The starting design was a nanobody set against a DUF1871 family protein from Paenibacillus, on a site made of helices and loops. Its structures and all changes in binding were computed, and nothing was measured at the bench.

Target sequence: MRESFTNCESDAMACSRLFYPHIKEAVDLWDPIGLLSLGAPSDEYDSLSLHITLLYAKRPEPDGMAAQLERYMEEQFGLGPAVMPRDRGEAWTRSIRTFCRHLLEDERLFERYEHWRLHHGRCHTTEVC

Starting nanobody: EVQLLESGGGEVQPGGSLRLSCAASGFDFREAIWSWYRQAPGKQREWVSTILPNGSSVYAESVKGRFTISRDNAKNTLYLQMSSLRAEDTAVYYCARREVGVNGKDDDDDDVVWGQGTLVTVKP

Predicted complex (target, then binder):
Amino acid sequence: MRESFTNCESDAMACSRLFYPHIKEAVDLWDPIGLLSLGAPSDEYDSLSLHITLLYAKRPEPDGMAAQLERYMEEQFGLGPAVMPRDRGEAWTRSIRTFCRHLLEDERLFERYEHWRLHHGRCHTTEVC
Amino acid sequence: EVQLLESGGGEVQPGGSLRLSCAASGFDFREAIWSWYRQAPGKQREWVSTILPNGSSVYAESVKGRFTISRDNAKNTLYLQMSSLRAEDTAVYYCARREVGVNGKDDDDDDVVWGQGTLVTVKP
Repeated sequence: MRESFTNCESDAMACSRLFYPHIKEAVDLWDPIGLLSLGAPSDEYDSLSLHITLLYAKRPEPDGMAAQLERYMEEQFGLGPAVMPRDRGEAWTRSIRTFCRHLLEDERLFERYEHWRLHHGRCHTTEVC
Repeated sequence: EVQLLESGGGEVQPGGSLRLSCAASGFDFREAIWSWYRQAPGKQREWVSTILPNGSSVYAESVKGRFTISRDNAKNTLYLQMSSLRAEDTAVYYCARREVGVNGKDDDDDDVVWGQGTLVTVKP
């Protein structure tokens, strides 16, 4: 049975809502730029958290997810090894990789992903819509 | 070898405006995270605003909409435009440079360069 392409966006929204609260909590605790600890508003990482949620929903390999996230941080914040001393850039890349691995290995998130997948199909952003 | 020099502080009436400057020397201005902090008498130093390498800026809630952080790469100078000043804005204001790196909130104080501060007094 083919799924209607008119439902594609609502499925992606439902998938995002399933993971987003947990991923936002993890991103805020990670505080990769230090903005929240400095006193920035609690919604400062919301766009980053949404992007990471969309990456997570595709269940990528950890290194692939980390590479995409590193590129996103470079594009959206201007942050990456190119603007850092070498040892800082290596630590930056390692922090992103560690975060992505921990997220993909989180058992609670994976159980939510499996439940969704079994009942609603794959979480993804899709060109079909 | 790296130095930060703040200027532009002074006395101002409530509702007034000031522009603080922080002249930087000895490093690559575009490849750092720049912040303003302030410390009122008897209080802990408080973060005010940060500008990221791509020009994005972030503000403490208490100054949002009233203060604007900016930079002039040609002059190696960081600015804080303050408007609608209130008595609670009275403090010594410091600029700080931090290298871009993992978890900018970490206790890597060795990577932070501080200026000497400039006093802002908002008269009663």

Numbering runs sequentially along each chain, without an antibody scheme. In the binder's CDR2, L52, P53 and N54 covered target Q76, F77 and L79, while V58 lay against target L35, A40 and E44. Framework W47 rested on target L38, G39 and A40, and CDR1's E31 met target V83. CDR3 reached target I33 and residues from L79 to S95, with a salt bridge between binder D111 and target R88. This design was the first baseline, and a variant replaced the baseline only by improving on it.

## Step 1: V58I, V102S, K105E

According to the prediction, V58I, V102S and K105E left the binder about as good at holding the target. I58 kept target L35 and E44 but lost A40, and the small, polar S102 gave up packing with target A91, W92 and S95. New backbone hydrogen bonds to target G34 and L38 may have compensated.

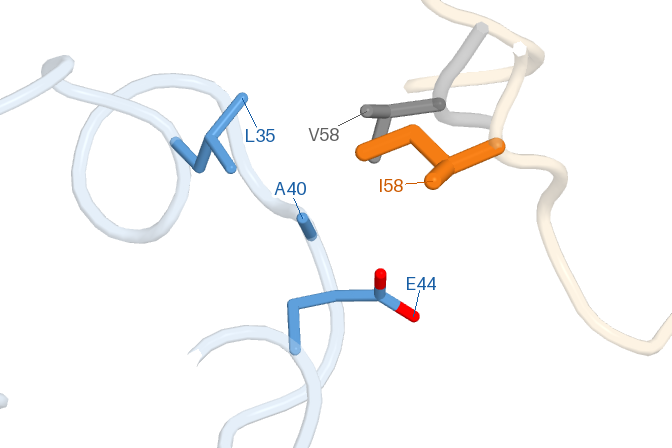
V58I beside target L35, A40 and E44, with the old side chain gray, the new one orange and target residues blue. Each close-up shows one of several predicted models, with close polar atoms joined by dashes; the description keeps to bonds found in a majority of the models.

## Step 2: V58F, G101Y, V102L

With V58F, G101Y and V102L, predicted affinity rose, making this the baseline. F58 kept target L35 and E44 and added F77, plausibly because its ring spanned more nonpolar surface than valine. Y101 only grazed the target, and L102 retained just target A91. Binder S56 gained a hydrogen bond to the target's Q76 backbone, and N103 settled against target W30. No substitution could be credited alone.

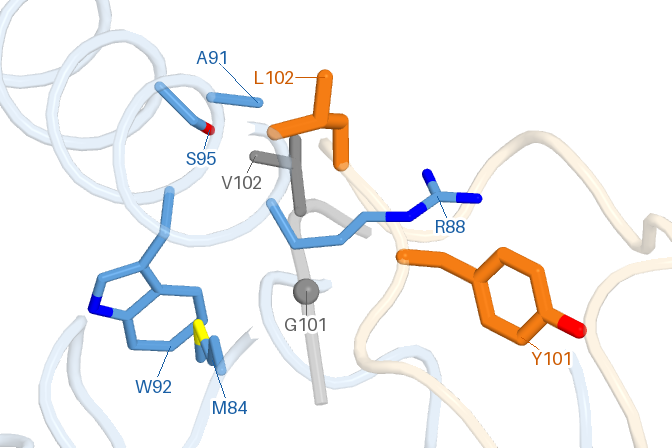
V102L and G101Y with target M84, R88, A91, W92 and S95.

## Step 3: E31A, N54D, R98Y

E31A, N54D and R98Y left computed affinity greatly diminished. A31 and Y98 kept their predecessors' contacts, but D54 lost target G78 and the hydrogen bond to the target's Q76 backbone. Aspartate lacks asparagine's side-chain hydrogen-bond donor, which may have mattered. Binder L52 and V100 also lost target L79.

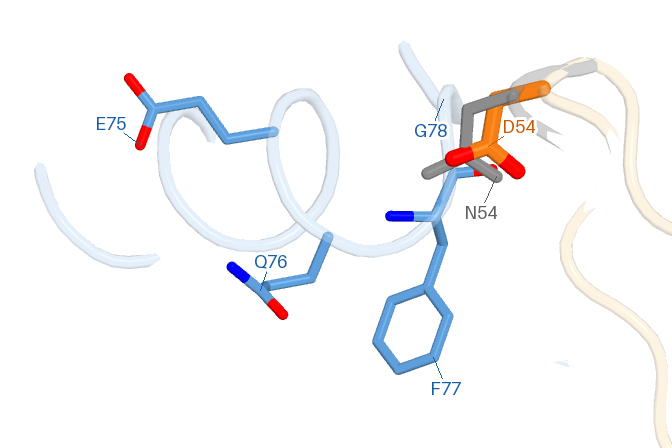
N54D beside target E75, Q76, F77 and G78.

## Step 4: F58W, V100L, N103V

F58W, V100L and N103V were predicted to make a much looser binder. The old residues had all engaged the target, with V100 against target L79, M84 and W92. The variant could not be placed reliably, so crowding by the larger W58 and L100 remained only a guess.

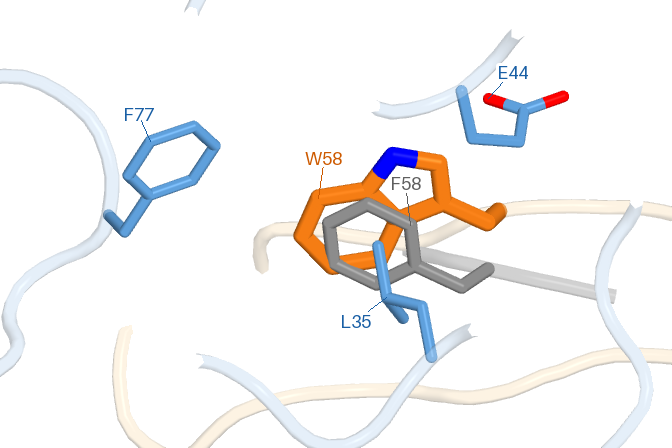
F58W with target L35, E44 and F77.

## Step 5: Y59D, E99W, N103H

In the prediction, Y59D, E99W and N103H made the binder worse at holding the target. W99 sat more firmly on target P85, but H103 lost target W30, and D59 put a charge near target P41. Either could have outweighed the added packing.

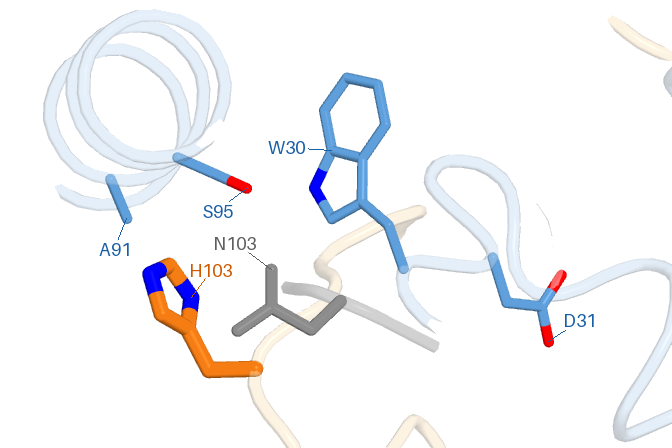
N103H with target W30, D31, A91 and S95.

## Step 6: N54Y, L102I

For N54Y with L102I, modelled affinity fell sharply. N54 had fitted against target Q76 to G78, and L102 against target A91. Tyrosine may have been too bulky so near the target backbone, but no dependable arrangement emerged to show this.

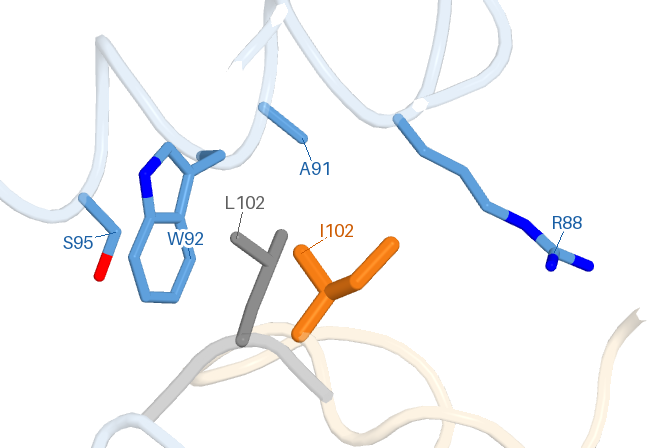
L102I with target R88, A91, W92 and S95.

## Step 7: N54P, F58R, N103H

N54P, F58R and N103H greatly diminished predicted affinity. R58 formed a salt bridge with target E44 but abandoned L35 and F77. P54, which has no donor, lost the hydrogen bond to target Q76, and H103 only brushed target W30. The new charge pair apparently could not repay these losses.

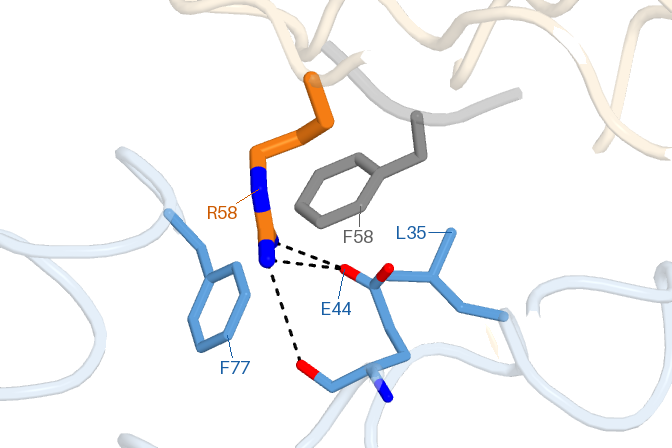
F58R with target L35, E44 and F77.

## Step 8: E31H, S56K

E31H and S56K gave a predicted tighter binder, and both were carried forward. H31 stayed on target V83, while K56 exchanged a hydrogen bond to the target's Q76 backbone for packing against F77. Lysine's long hydrocarbon stem can suit an aromatic neighbour. Binder V100 gained target I33, but other contacts disappeared, leaving the cause uncertain.

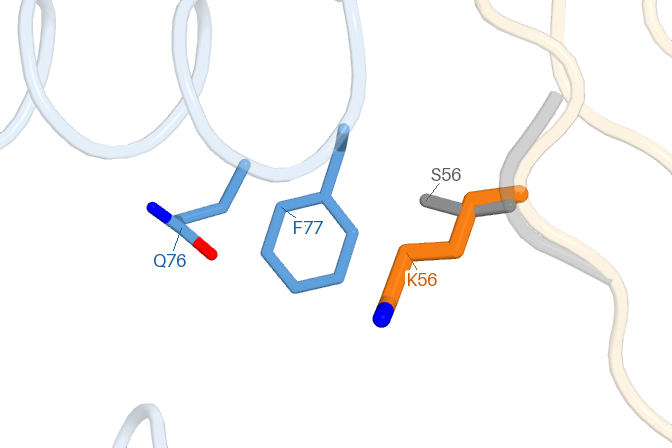
S56K beside target Q76 and F77.

## Step 9: D28T, N103G, D111N

D28T, N103G and D111N worsened the binder's modelled hold. Positions 28 and 111 had no persistent contact before or after, and 103 remained marginal. Binder V100 lost target I33, but the contacts offered little explanation.

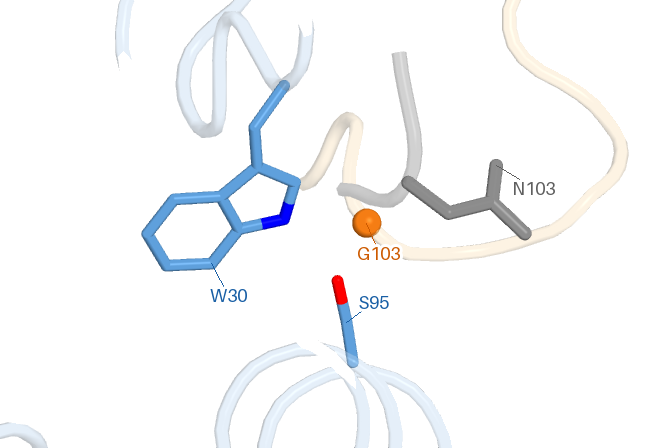
N103G with target W30 and S95.

## Step 10: D109E, D110G

With D109E and D110G, expected affinity stayed about level, and neither was kept. Neither position engaged the target before or after. V100 again lost target I33, suggesting that this contact was dispensable.

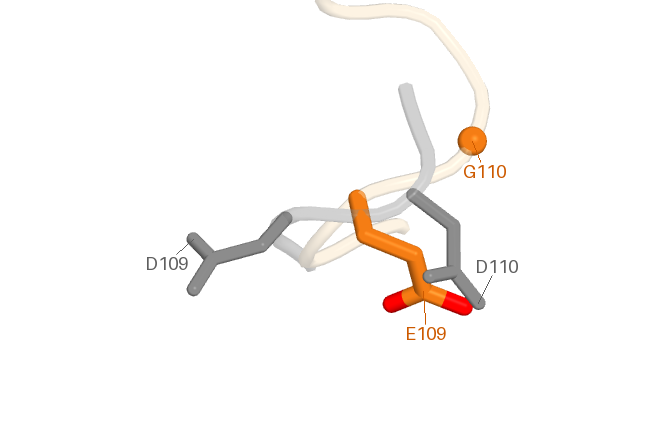
D109E and D110G, with no target residue near enough to draw.

## Step 11: F58L, R98P, Y101G

F58L, R98P and Y101G left computed affinity far below the baseline. L58 held target L35 and E44 but missed F77. Binder K56 also lost target F77, and K64 lost its salt bridge to target E44. P98 still met target L38 and G101 made only light contact, though proline and glycine could have altered CDR3's shape and flexibility.

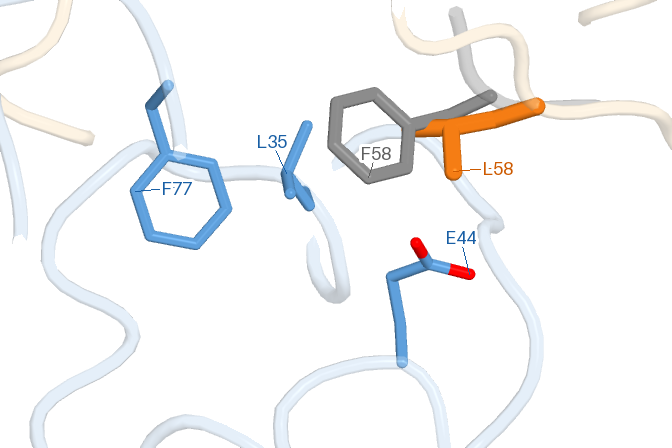
F58L with target L35, E44 and F77.

## Step 12: P53S, Y59D, Y101V

P53S, Y59D and Y101V were expected to loosen binding. S53 lost proline's nonpolar contact with target L79, a plausible cost despite V101 gaining target G34. D59 still skimmed target P41. Both variants carrying Y59D fared worse, but neither isolated it.

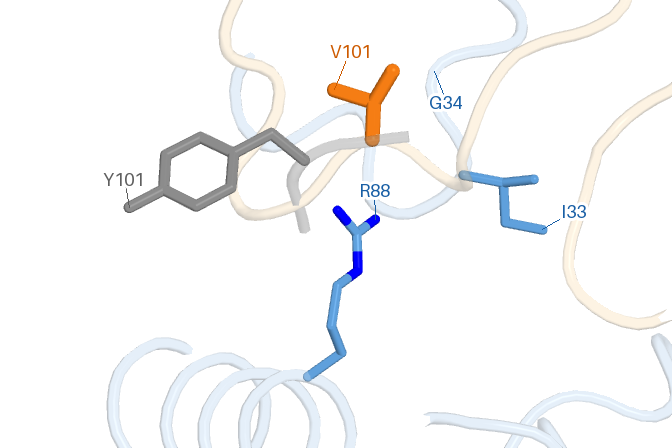
Y101V with target I33, G34 and R88.

## Step 13: E99R, N103G

According to the prediction, E99R and N103G left the hold about unchanged, so the baseline stood. R99 lost glutamate's salt bridge with target R88, while G103 stayed at the fringe. That bridge apparently contributed little.

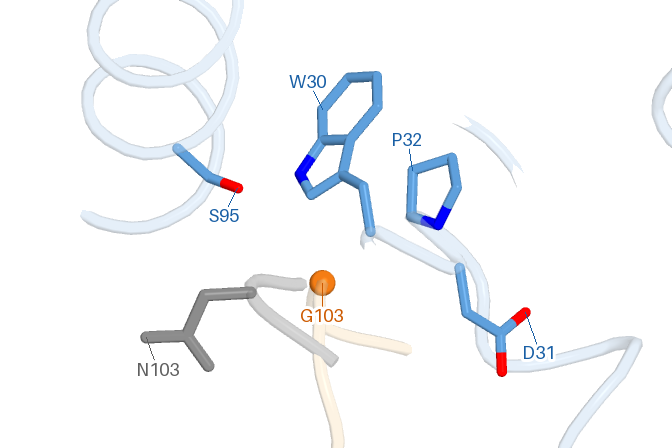
N103G with target W30, D31, P32 and S95.

## Step 14: N54S, E99Y, D109E

For N54S, E99Y and D109E, predicted affinity rose, and all three entered the baseline. S54 hydrogen-bonded to the backbone of target Q76 and F77 and added a backbone-to-backbone bond with F77. Its smaller side chain may have let CDR2 approach more closely. Y99 traded the target R88 bridge for packing against P85, while E109 stayed clear of the target. Binder F58 lost target F77, so that contact seemed inessential.

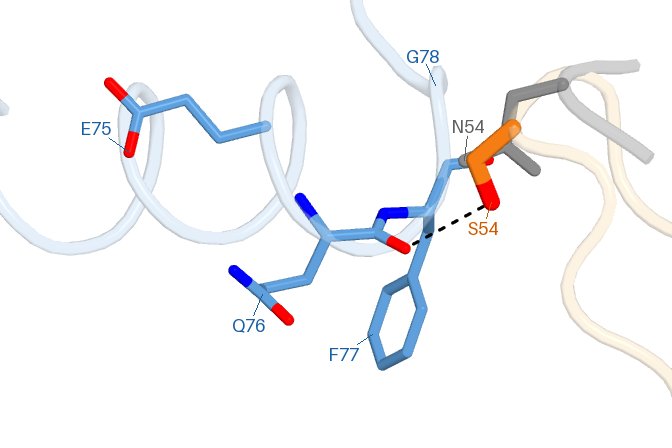
N54S beside target E75, Q76, F77 and G78.

## Step 15: S54N, Y99E, N103G

S54N, Y99E and N103G diminished modelled affinity. N54 touched target F77 and G78 without serine's hydrogen bonds, E99 left target P85, and G103 remained peripheral. This partial reversal supported a role for S54, Y99 or both, although N103G clouded the comparison.

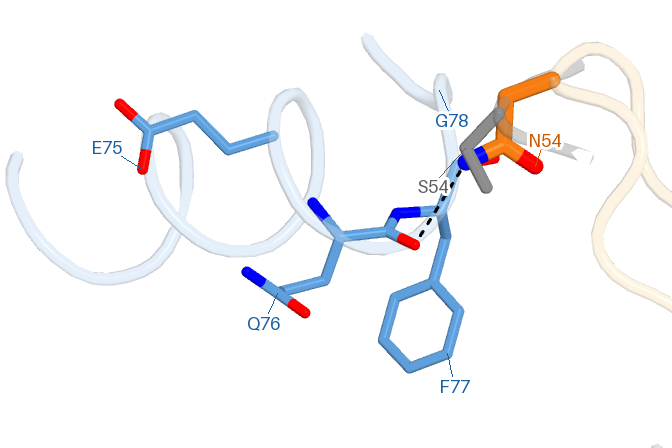
S54N beside target E75, Q76, F77 and G78.

## Step 16: K56N, V100W, Y101T

K56N, V100W and Y101T made a predicted looser binder. N56 swapped packing against target F77 for a hydrogen bond to the Q76 backbone. W100 kept target M84 but exchanged W92 for R88, and T101 lost target I33 and G34. Reduced nonpolar contact was a plausible shared cause.

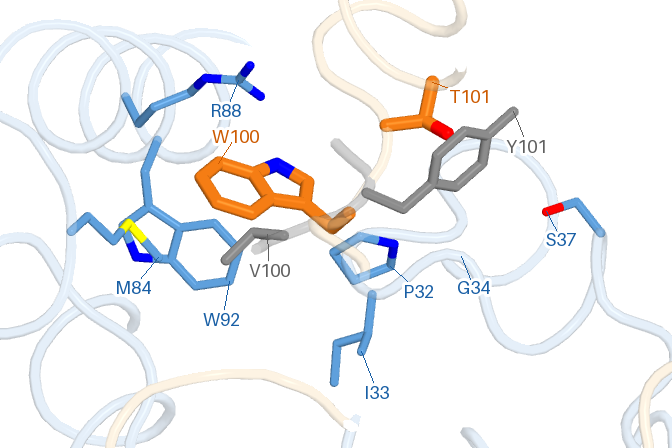
V100W and Y101T with target residues including I33, G34, M84, R88 and W92.

## The resulting design

The best design came from step 14 and carried E31H, N54S, S56K, V58F, E99Y, G101Y, V102L and D109E. It was predicted to bind far better than the start, with moderate confidence in the modelled interface.

Final nanobody: EVQLLESGGGEVQPGGSLRLSCAASGFDFRHAIWSWYRQAPGKQREWVSTILPSGKSFYAESVKGRFTISRDNAKNTLYLQMSSLRAEDTAVYYCARRYVYLNGKDDDEDDVVWGQGTLVTVKP

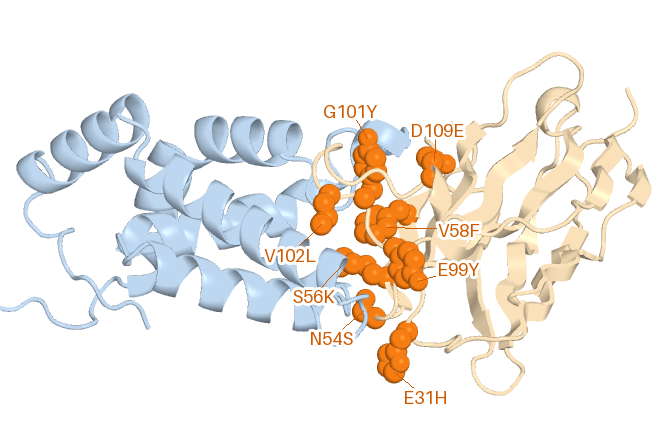
The final complex, with the target pale blue, the binder pale orange and side chains that differ from the start as orange spheres.

The predictions favored a CDR2 fitted closely to target Q76 through L79: a small hydrogen-bonding serine at binder position 54, nonpolar L52 and P53 beside it, and lysine at 56 along target F77. They favored phenylalanine at 58 against target L35 and E44, with framework W47 covering target L38 to A40 and K64 pairing with target E44. In CDR3, they favored tyrosines at 99 and 101, facing target P85 and I33 respectively, and modest aliphatic side chains at 100 and 102 around target M84, A91 and W92.

Because substitutions always came in groups, the warnings were tentative. The predictions argued against aspartate, proline or tyrosine at binder position 54; tryptophan, arginine or leucine at 58; aspartate at 59; replacing R98; and enlarging V100. Overall, they favored nonpolar packing and hydrogen bonds to the target backbone over salt bridges gained at their expense.